# Variants of a minibinder against a Bacillales acetyltransferase

The target is an acetyltransferase from Bacillales.

Target sequence: MDIFIEKLQKNDAVNLLQFELENRIFFEEMVPTRGDDYYTPEIFNERLAALLDEQIQGVSQFYLIKDRNQKVLGRINLVDFDEYQKVCHLGYRIGQEHTRKGIASKALALLLESLIDTTIRVIKAKTTTNNIASQKVLEKNGFEKVDTSDEQIEINKQKVNFIFYKWTKNF

Starting binder sequence: LKEKVNLEEAIRVVEAAKGDEEALAKVLLQLIQNGQAEVLLAALRRIAETDPEFAQTIKDTTDAVYRGDEAFPGGQ

Co-folded model of the target and the binder:
Amino acid sequence: MDIFIEKLQKNDAVNLLQFELENRIFFEEMVPTRGDDYYTPEIFNERLAALLDEQIQGVSQFYLIKDRNQKVLGRINLVDFDEYQKVCHLGYRIGQEHTRKGIASKALALLLESLIDTTIRVIKAKTTTNNIASQKVLEKNGFEKVDTSDEQIEINKQKVNFIFYKWTKNF
Amino acid sequence: LKEKVNLEEAIRVVEAAKGDEEALAKVLLQLIQNGQAEVLLAALRRIAETDPEFAQTIKDTTDAVYRGDEAFPGGQ
């Protein structure tokens, strides 16, 4: 299955809101909620504008993962770029209908390849002890586990620990 | 905050957290997760009328709370 990562644009608003709404329950199983108001046009468009501003300022890069027909399959992001240490943080999510098809791993590989001509040197990621799939996606793409938190947090009424990963550009 | 609050109460709890970054982030996250992002925006606009510097801090902290959510690998 051919997939593409494309930087978020203002005209993605309708498709992105639909994607997030359709998959809300699925995503909230493993990630914290954004609350009910996020899915209203007013709040969603306010948040989209904030993301686009972060891209203009160079703080973050937000991508949509798409198929050949421009269907949104997921999202993948590099956020909170520290220009002095050349470090940023990875986030991603795949729509429920598109899971277990290697899409997250393929999208992450495409993203990492795109960094060859950028100043980014280090990508940090954190996941949880119960999210085996994200651990595998990170490790397959050359992220190395660097720590596991002793502190437990609760997501969807499950107590889990954070696992911290790091990717370092070697070229 | 475990329960939804009206606009005046939201302003009061946000202002009480002025000068305490951890407390402010906690209050803003709670409003967002409780489905009160519209109330948060209304409180921000009201506070901006008299304290634009604090209003900017609220905006920056709100963006940071949402940005943390964008940096979460949550997929299979």

Every structure and effect on binding described here is a computed estimate, plausible perhaps, but not measured.

## The helices and the tail

What does E38L+D63N do to the starting binder?

Prediction: The pair is expected to enhance affinity. Binder E38 sits near the target's acidic D37 and E42, whereas leucine rests against both and keeps the contact with I43. On helix 4, N63 replaces a salt bridge to target R47 with a hydrogen bond. Relief of charge repulsion is a likely benefit, though neither swap is tested alone. This mutant becomes the template, the design on which new swaps are made.

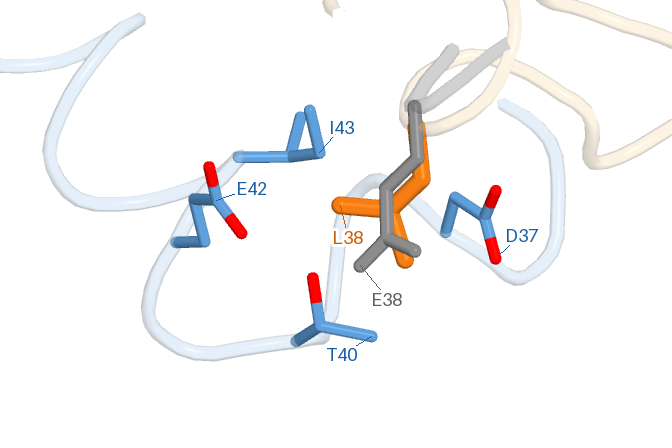
E38L, with the old side chain in gray, the new one in orange and target D37, T40, E42 and I43 in blue. Dashes in these pictures mark polar contacts in a single prediction; the description keeps to bonds found in a majority of the models.

How does Q33M on helix 2 compare?

Prediction: Affinity is expected to stay about the same. Methionine lies against target T33 as glutamine does, suggesting that this contact does not need an amide. The template keeps Q33.

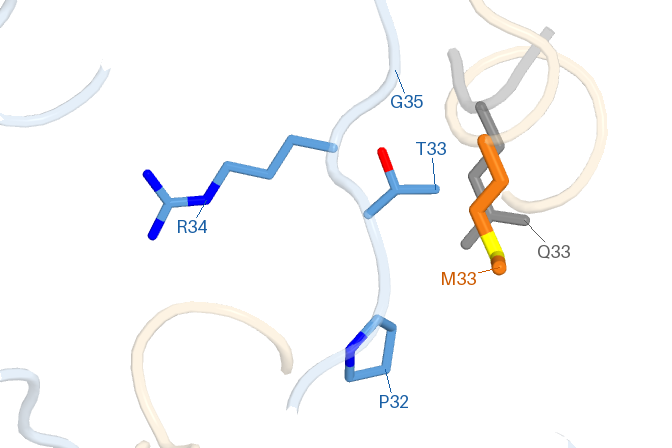
Q33M beside target P32, T33, R34 and G35.

What happens with R67E+Q76K?

Prediction: This mutant is expected to reduce affinity greatly and is set aside. In the template, R67 forms a salt bridge with target E54 and touches D80, while the binder's terminal Q76 meets target T99 and A133. The mutant cannot be placed reliably. Glutamate may be repelled by the acidic patch, but Q76K could also contribute.

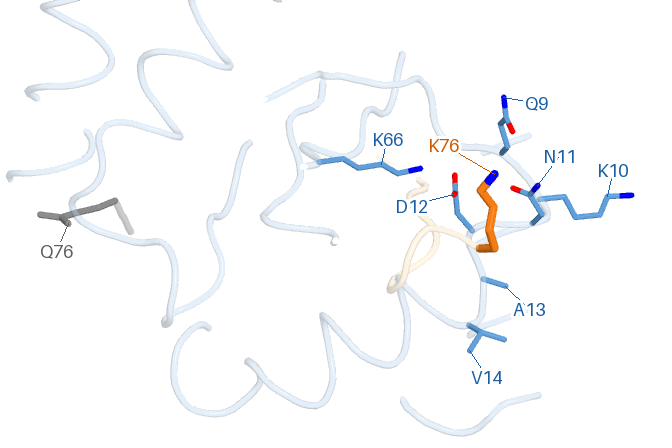
Q76K laid onto the template's pose, with target Q9 through V14 and K66.

And with R67W+E70P, both on helix 4?

Prediction: A large reduction in affinity is expected, so neither swap is kept. Binder E70 normally pairs with target R34 and R75 and hydrogen-bonds to N77. The swaps remove the charges of both R67 and E70, and proline may distort the helix. No dependable binding mode emerges to separate these effects.

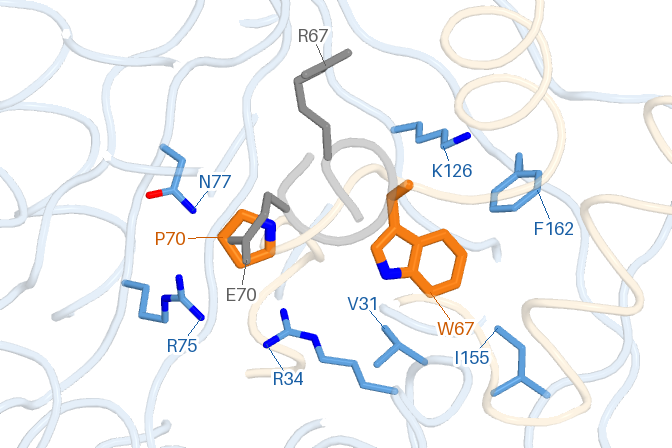
R67W+E70P with target residues including R34, R75 and N77.

What is the effect of A37V on helix 3?

Prediction: Valine is expected to reduce affinity sharply and is dropped. Binder A37 nestles against target I43 while its backbone hydrogen-bonds to target D37. With valine the docking becomes uncertain, perhaps because a branched side chain prevents this close approach.

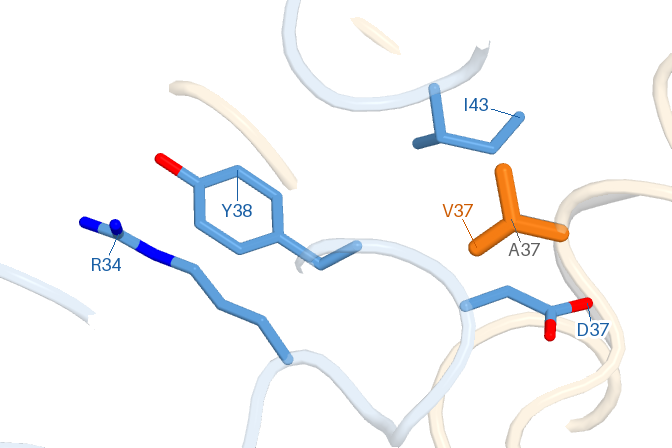
A37V laid onto the template's pose, near target R34, D37, Y38 and I43.

What about A37R?

Prediction: Arginine, too, is expected to reduce affinity greatly. It might in principle pair with target D37, yet no convincing complex forms. Both replacements are larger than alanine, which points to limited room. A37 stays.

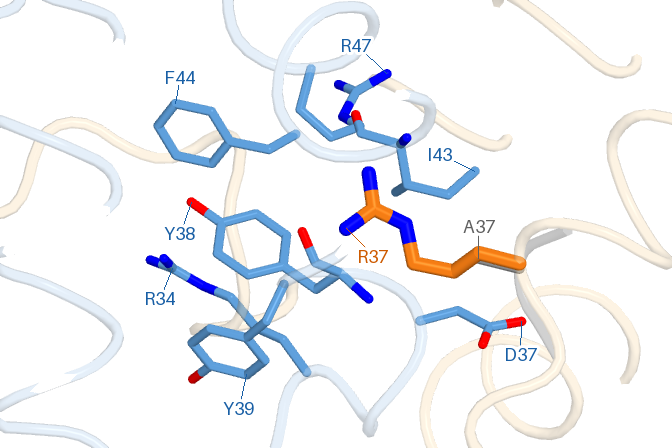
A37R laid onto the template's pose, with target residues including D37, Y38, I43 and R47.

How does the tail respond to F72Y+P73A?

Prediction: These swaps are expected to reduce affinity and are not retained. Binder F72 lies against target V31 and F162, and P73 against G91, Y92 and K126. Tyrosine leaves F162 and hydrogen-bonds to target T128 and N131, while A73 gains backbone hydrogen bonds. However, binder Q33 and A37 lose their contacts, so the new tail arrangement may come at the helices' expense.

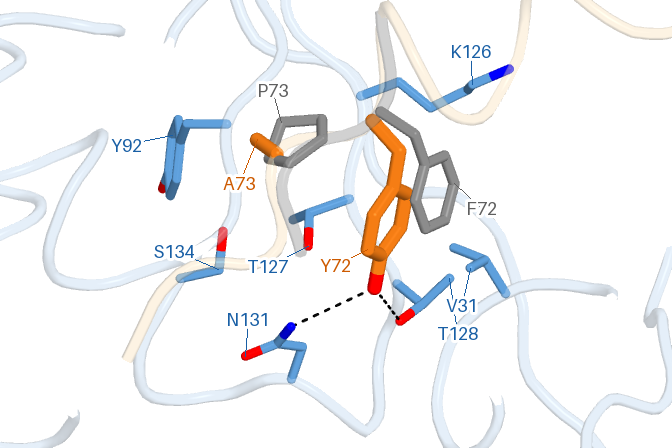
F72Y+P73A with target residues including V31, Y92, K126, T128 and N131.

## Around the target's R34 loop and Y92 strand

What does Q33Y do?

Prediction: Reduced affinity is expected, and the template is unchanged. Tyrosine keeps the contact with target T33 and also reaches R34, while binder Q76 leaves target T99. Since methionine is tolerated here, a rigid ring may suit this loop less well than a flexible chain.

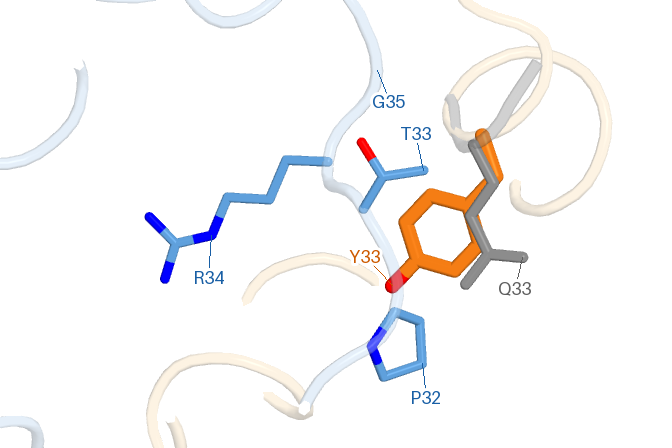
Q33Y beside target P32, T33, R34 and G35.

How does the neighboring swap I32W fare?

Prediction: It is expected to reduce affinity severely and is discarded. Binder I32 only grazes target R34 and G35. Tryptophan presses against R34, Y38 and R47, and binder Q33 loses target T33. The added bulk may disturb arginines that other binder residues rely on.

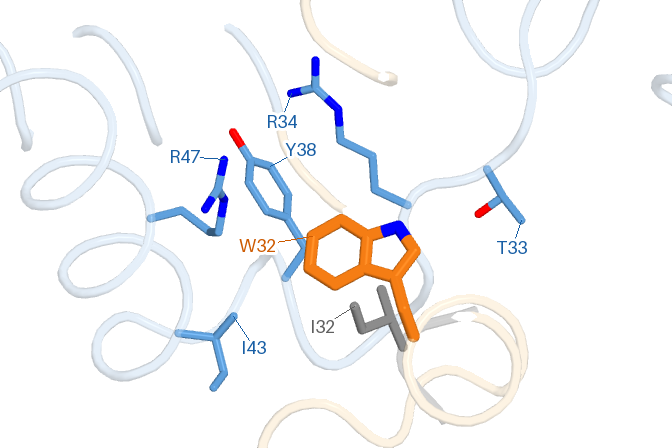
I32W with target T33, R34, Y38, I43 and R47.

What comes of G35K+G74I?

Prediction: Little change in affinity is expected. Binder K35, like the glycine before it, hardly reaches the target. I74 keeps the backbone hydrogen bond to target Y92 and adds contacts with F27, M30, V31 and R93. The binder shifts, however, and its Q33 and A37 lose contacts, so gains and losses may cancel. Both glycines stay.

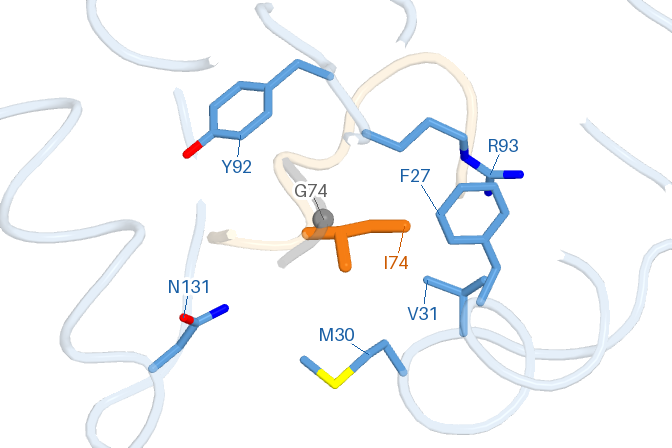
G74I among target F27, M30, V31, Y92, R93 and N131.

## Helix 4 and the start of the tail

What follows from Y66R?

Prediction: The swap is expected to reduce affinity and is not adopted. Binder Y66 leans on target R47. Arginine keeps that contact and adds a backbone hydrogen bond, but binder N63 loses its own bond to R47. Another positive charge probably makes a poorer neighbor for R47 than an aromatic ring does.

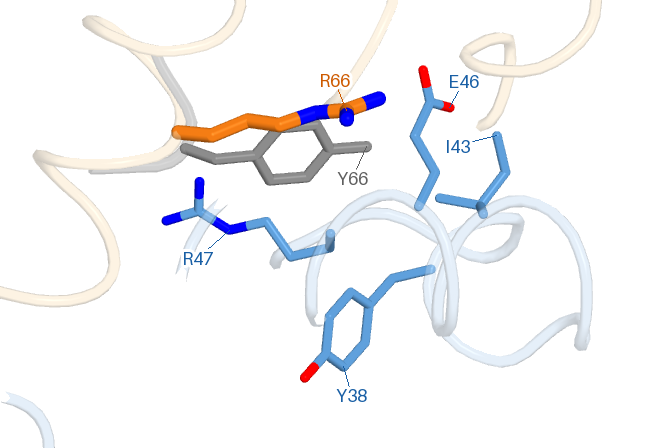
Y66R near target Y38, I43, E46 and R47.

How does E70D+F72Y compare with the template?

Prediction: Together they are expected to reduce affinity greatly, and both are dropped. The mutant has no reliable placement. Aspartate keeps the charge of binder E70 but may be too short to reach target R34, R75 and N77. F72Y also appears in an earlier unfavorable pair, so it may share responsibility.

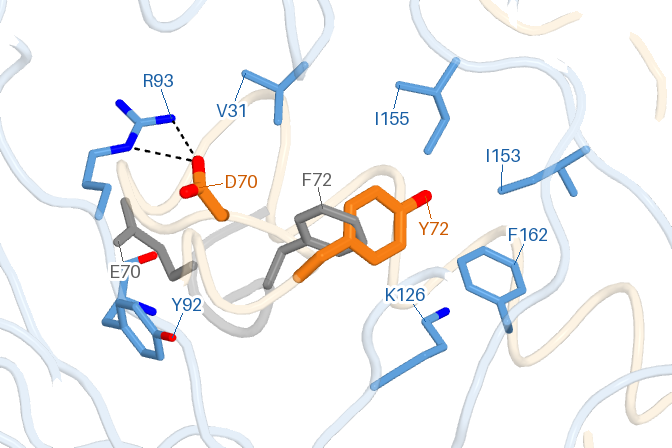
E70D+F72Y with target residues including V31, Y92, K126 and F162.

What does A71L change?

Prediction: Affinity is expected to hold roughly steady. Leucine keeps alanine's contact with target H89 and extends to V79, but binder E70 loses its packing against target L51 and F62. The trade appears even, and A71 remains.

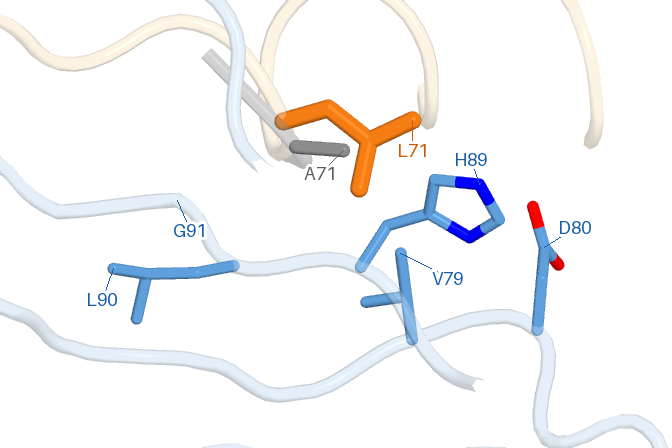
A71L beside target V79, D80, H89, L90 and G91.

What about Y66Q?

Prediction: Glutamine is expected to reduce affinity steeply. The ring that covers target R47 is gone, and the binder's position becomes uncertain. Taken with Y66R, this suggests that a broad aromatic face suits R47, so Y66 stays.

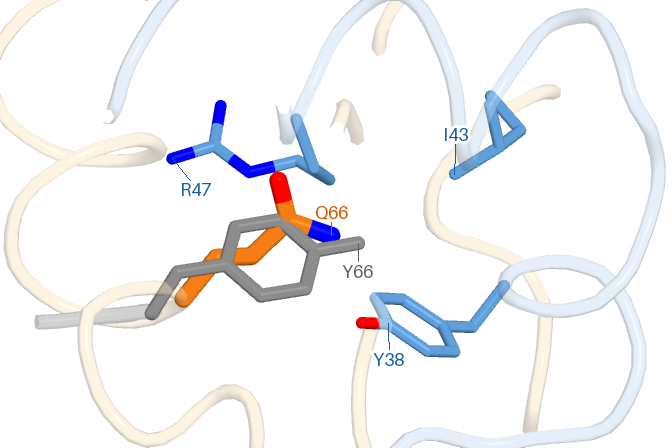
Y66Q laid onto the template's pose, with target Y38, I43 and R47.

## Along helices 3 and 4

What is the effect of L44R?

Prediction: This swap is expected to enhance affinity. Binder L44 makes no consistent contact with the target, whereas the longer, positive arginine forms a salt bridge with target E46. It probably helps by complementing this acidic helix. The mutant becomes the template.

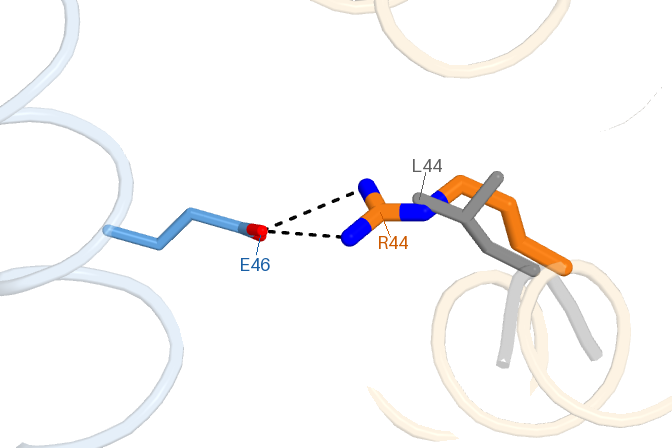
L44R with target E46.

How does D69L fare?

Prediction: Enhanced affinity is expected, and D69L joins the template. Binder D69 forms a salt bridge with target R34. Leucine gives that up and settles against both P32 and R34, while binder Q33 and G75 gain hydrogen bonds to target T33 and Y92. Since binder E70 still pairs with R34, nonpolar contact may be worth more here than another negative charge.

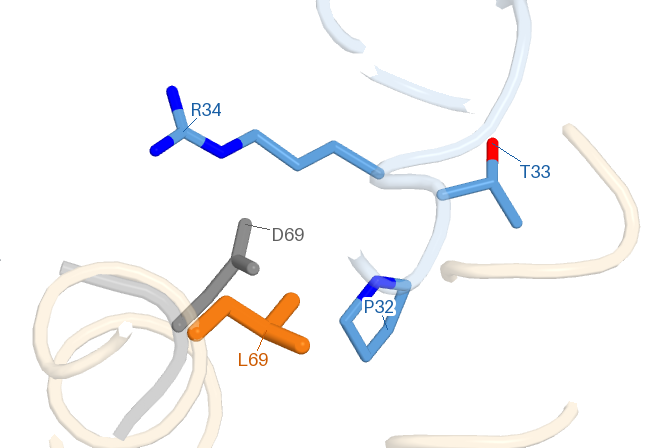
D69L beside target P32, T33 and R34.

What does Q36K do?

Prediction: It is expected to leave affinity essentially unchanged and is not carried forward. Glutamine and lysine both only brush target D37, so the added charge apparently finds no firm partner. Binder E70 trades its salt bridges with target R34 and R75 for pairing with R47.

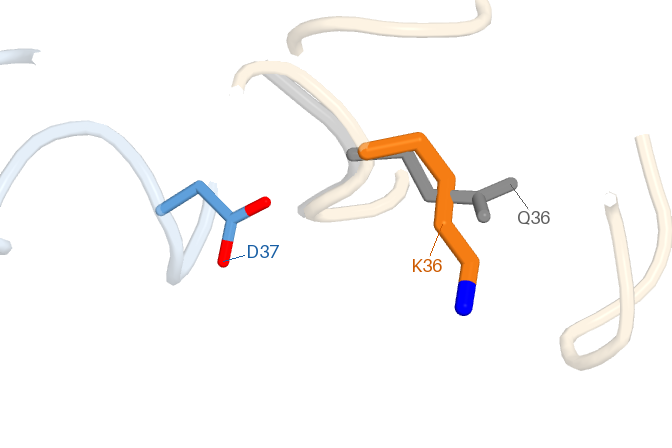
Q36K with target D37.

And Q36K+R67K?

Prediction: No appreciable change in affinity is expected. Binder K36 remains peripheral, and K67 preserves arginine's salt bridges to target E54 and D80. Since Q36K alone is neutral, either positive residue seems to serve at position 67. The template stands.

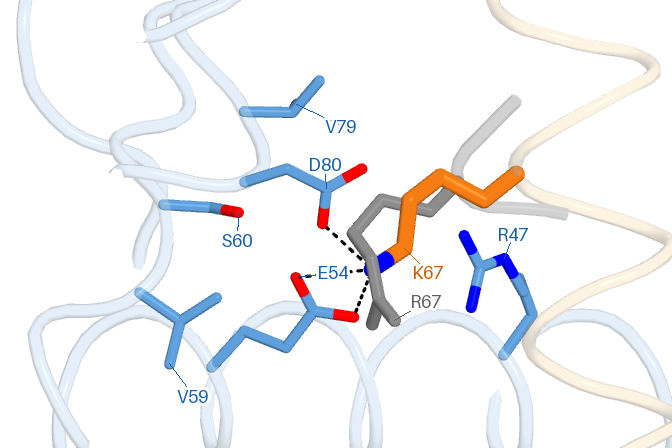
R67K with target R47, E54, V59, S60, V79 and D80.

## The whole interface

The highest-ranked design carries E38L+L44R+D63N+D69L, a combination expected to enhance affinity greatly over the start.

Its sequence: LKEKVNLEEAIRVVEAAKGDEEALAKVLLQLIQNGQALVLLAARRRIAETDPEFAQTIKDTTNAVYRGLEAFPGGQ

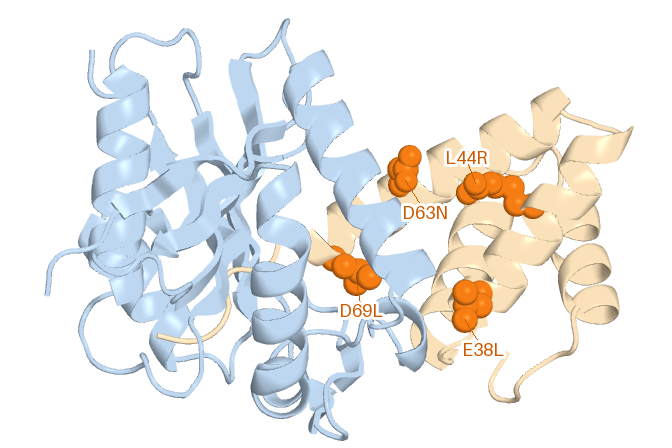
The final complex, with the target in pale blue, the binder in pale orange and the side chains that differ from the start as orange spheres.

What does this target want from a binder?

Along helix 3, the predictions favor nonpolar or positive side chains facing the target's acidic surface: a small alanine at 37 against target I43, leucine at 38 beside D37 and E42 (tested only with D63N), and arginine at 44 reaching E46.

On helix 4, they favor tyrosine at 66 against target R47, a positive charge at 67 for E54 and D80, leucine at 69 over P32 and R34, and glutamate at 70 for R34, R75 and N77. In the tail, binder F72 and P73 supply nonpolar contact while the backbone hydrogen-bonds to target Y92. The evidence for positions 67, 70, 72 and 73 comes from paired swaps and is less certain.

The predictions argue against enlarging binder A37, putting bulky rings at 32 or 33, removing the ring at 66, or disrupting the charge pairs at 67 and 70. Extra contact alone does not reliably enhance predicted affinity, especially when existing contacts are lost in exchange.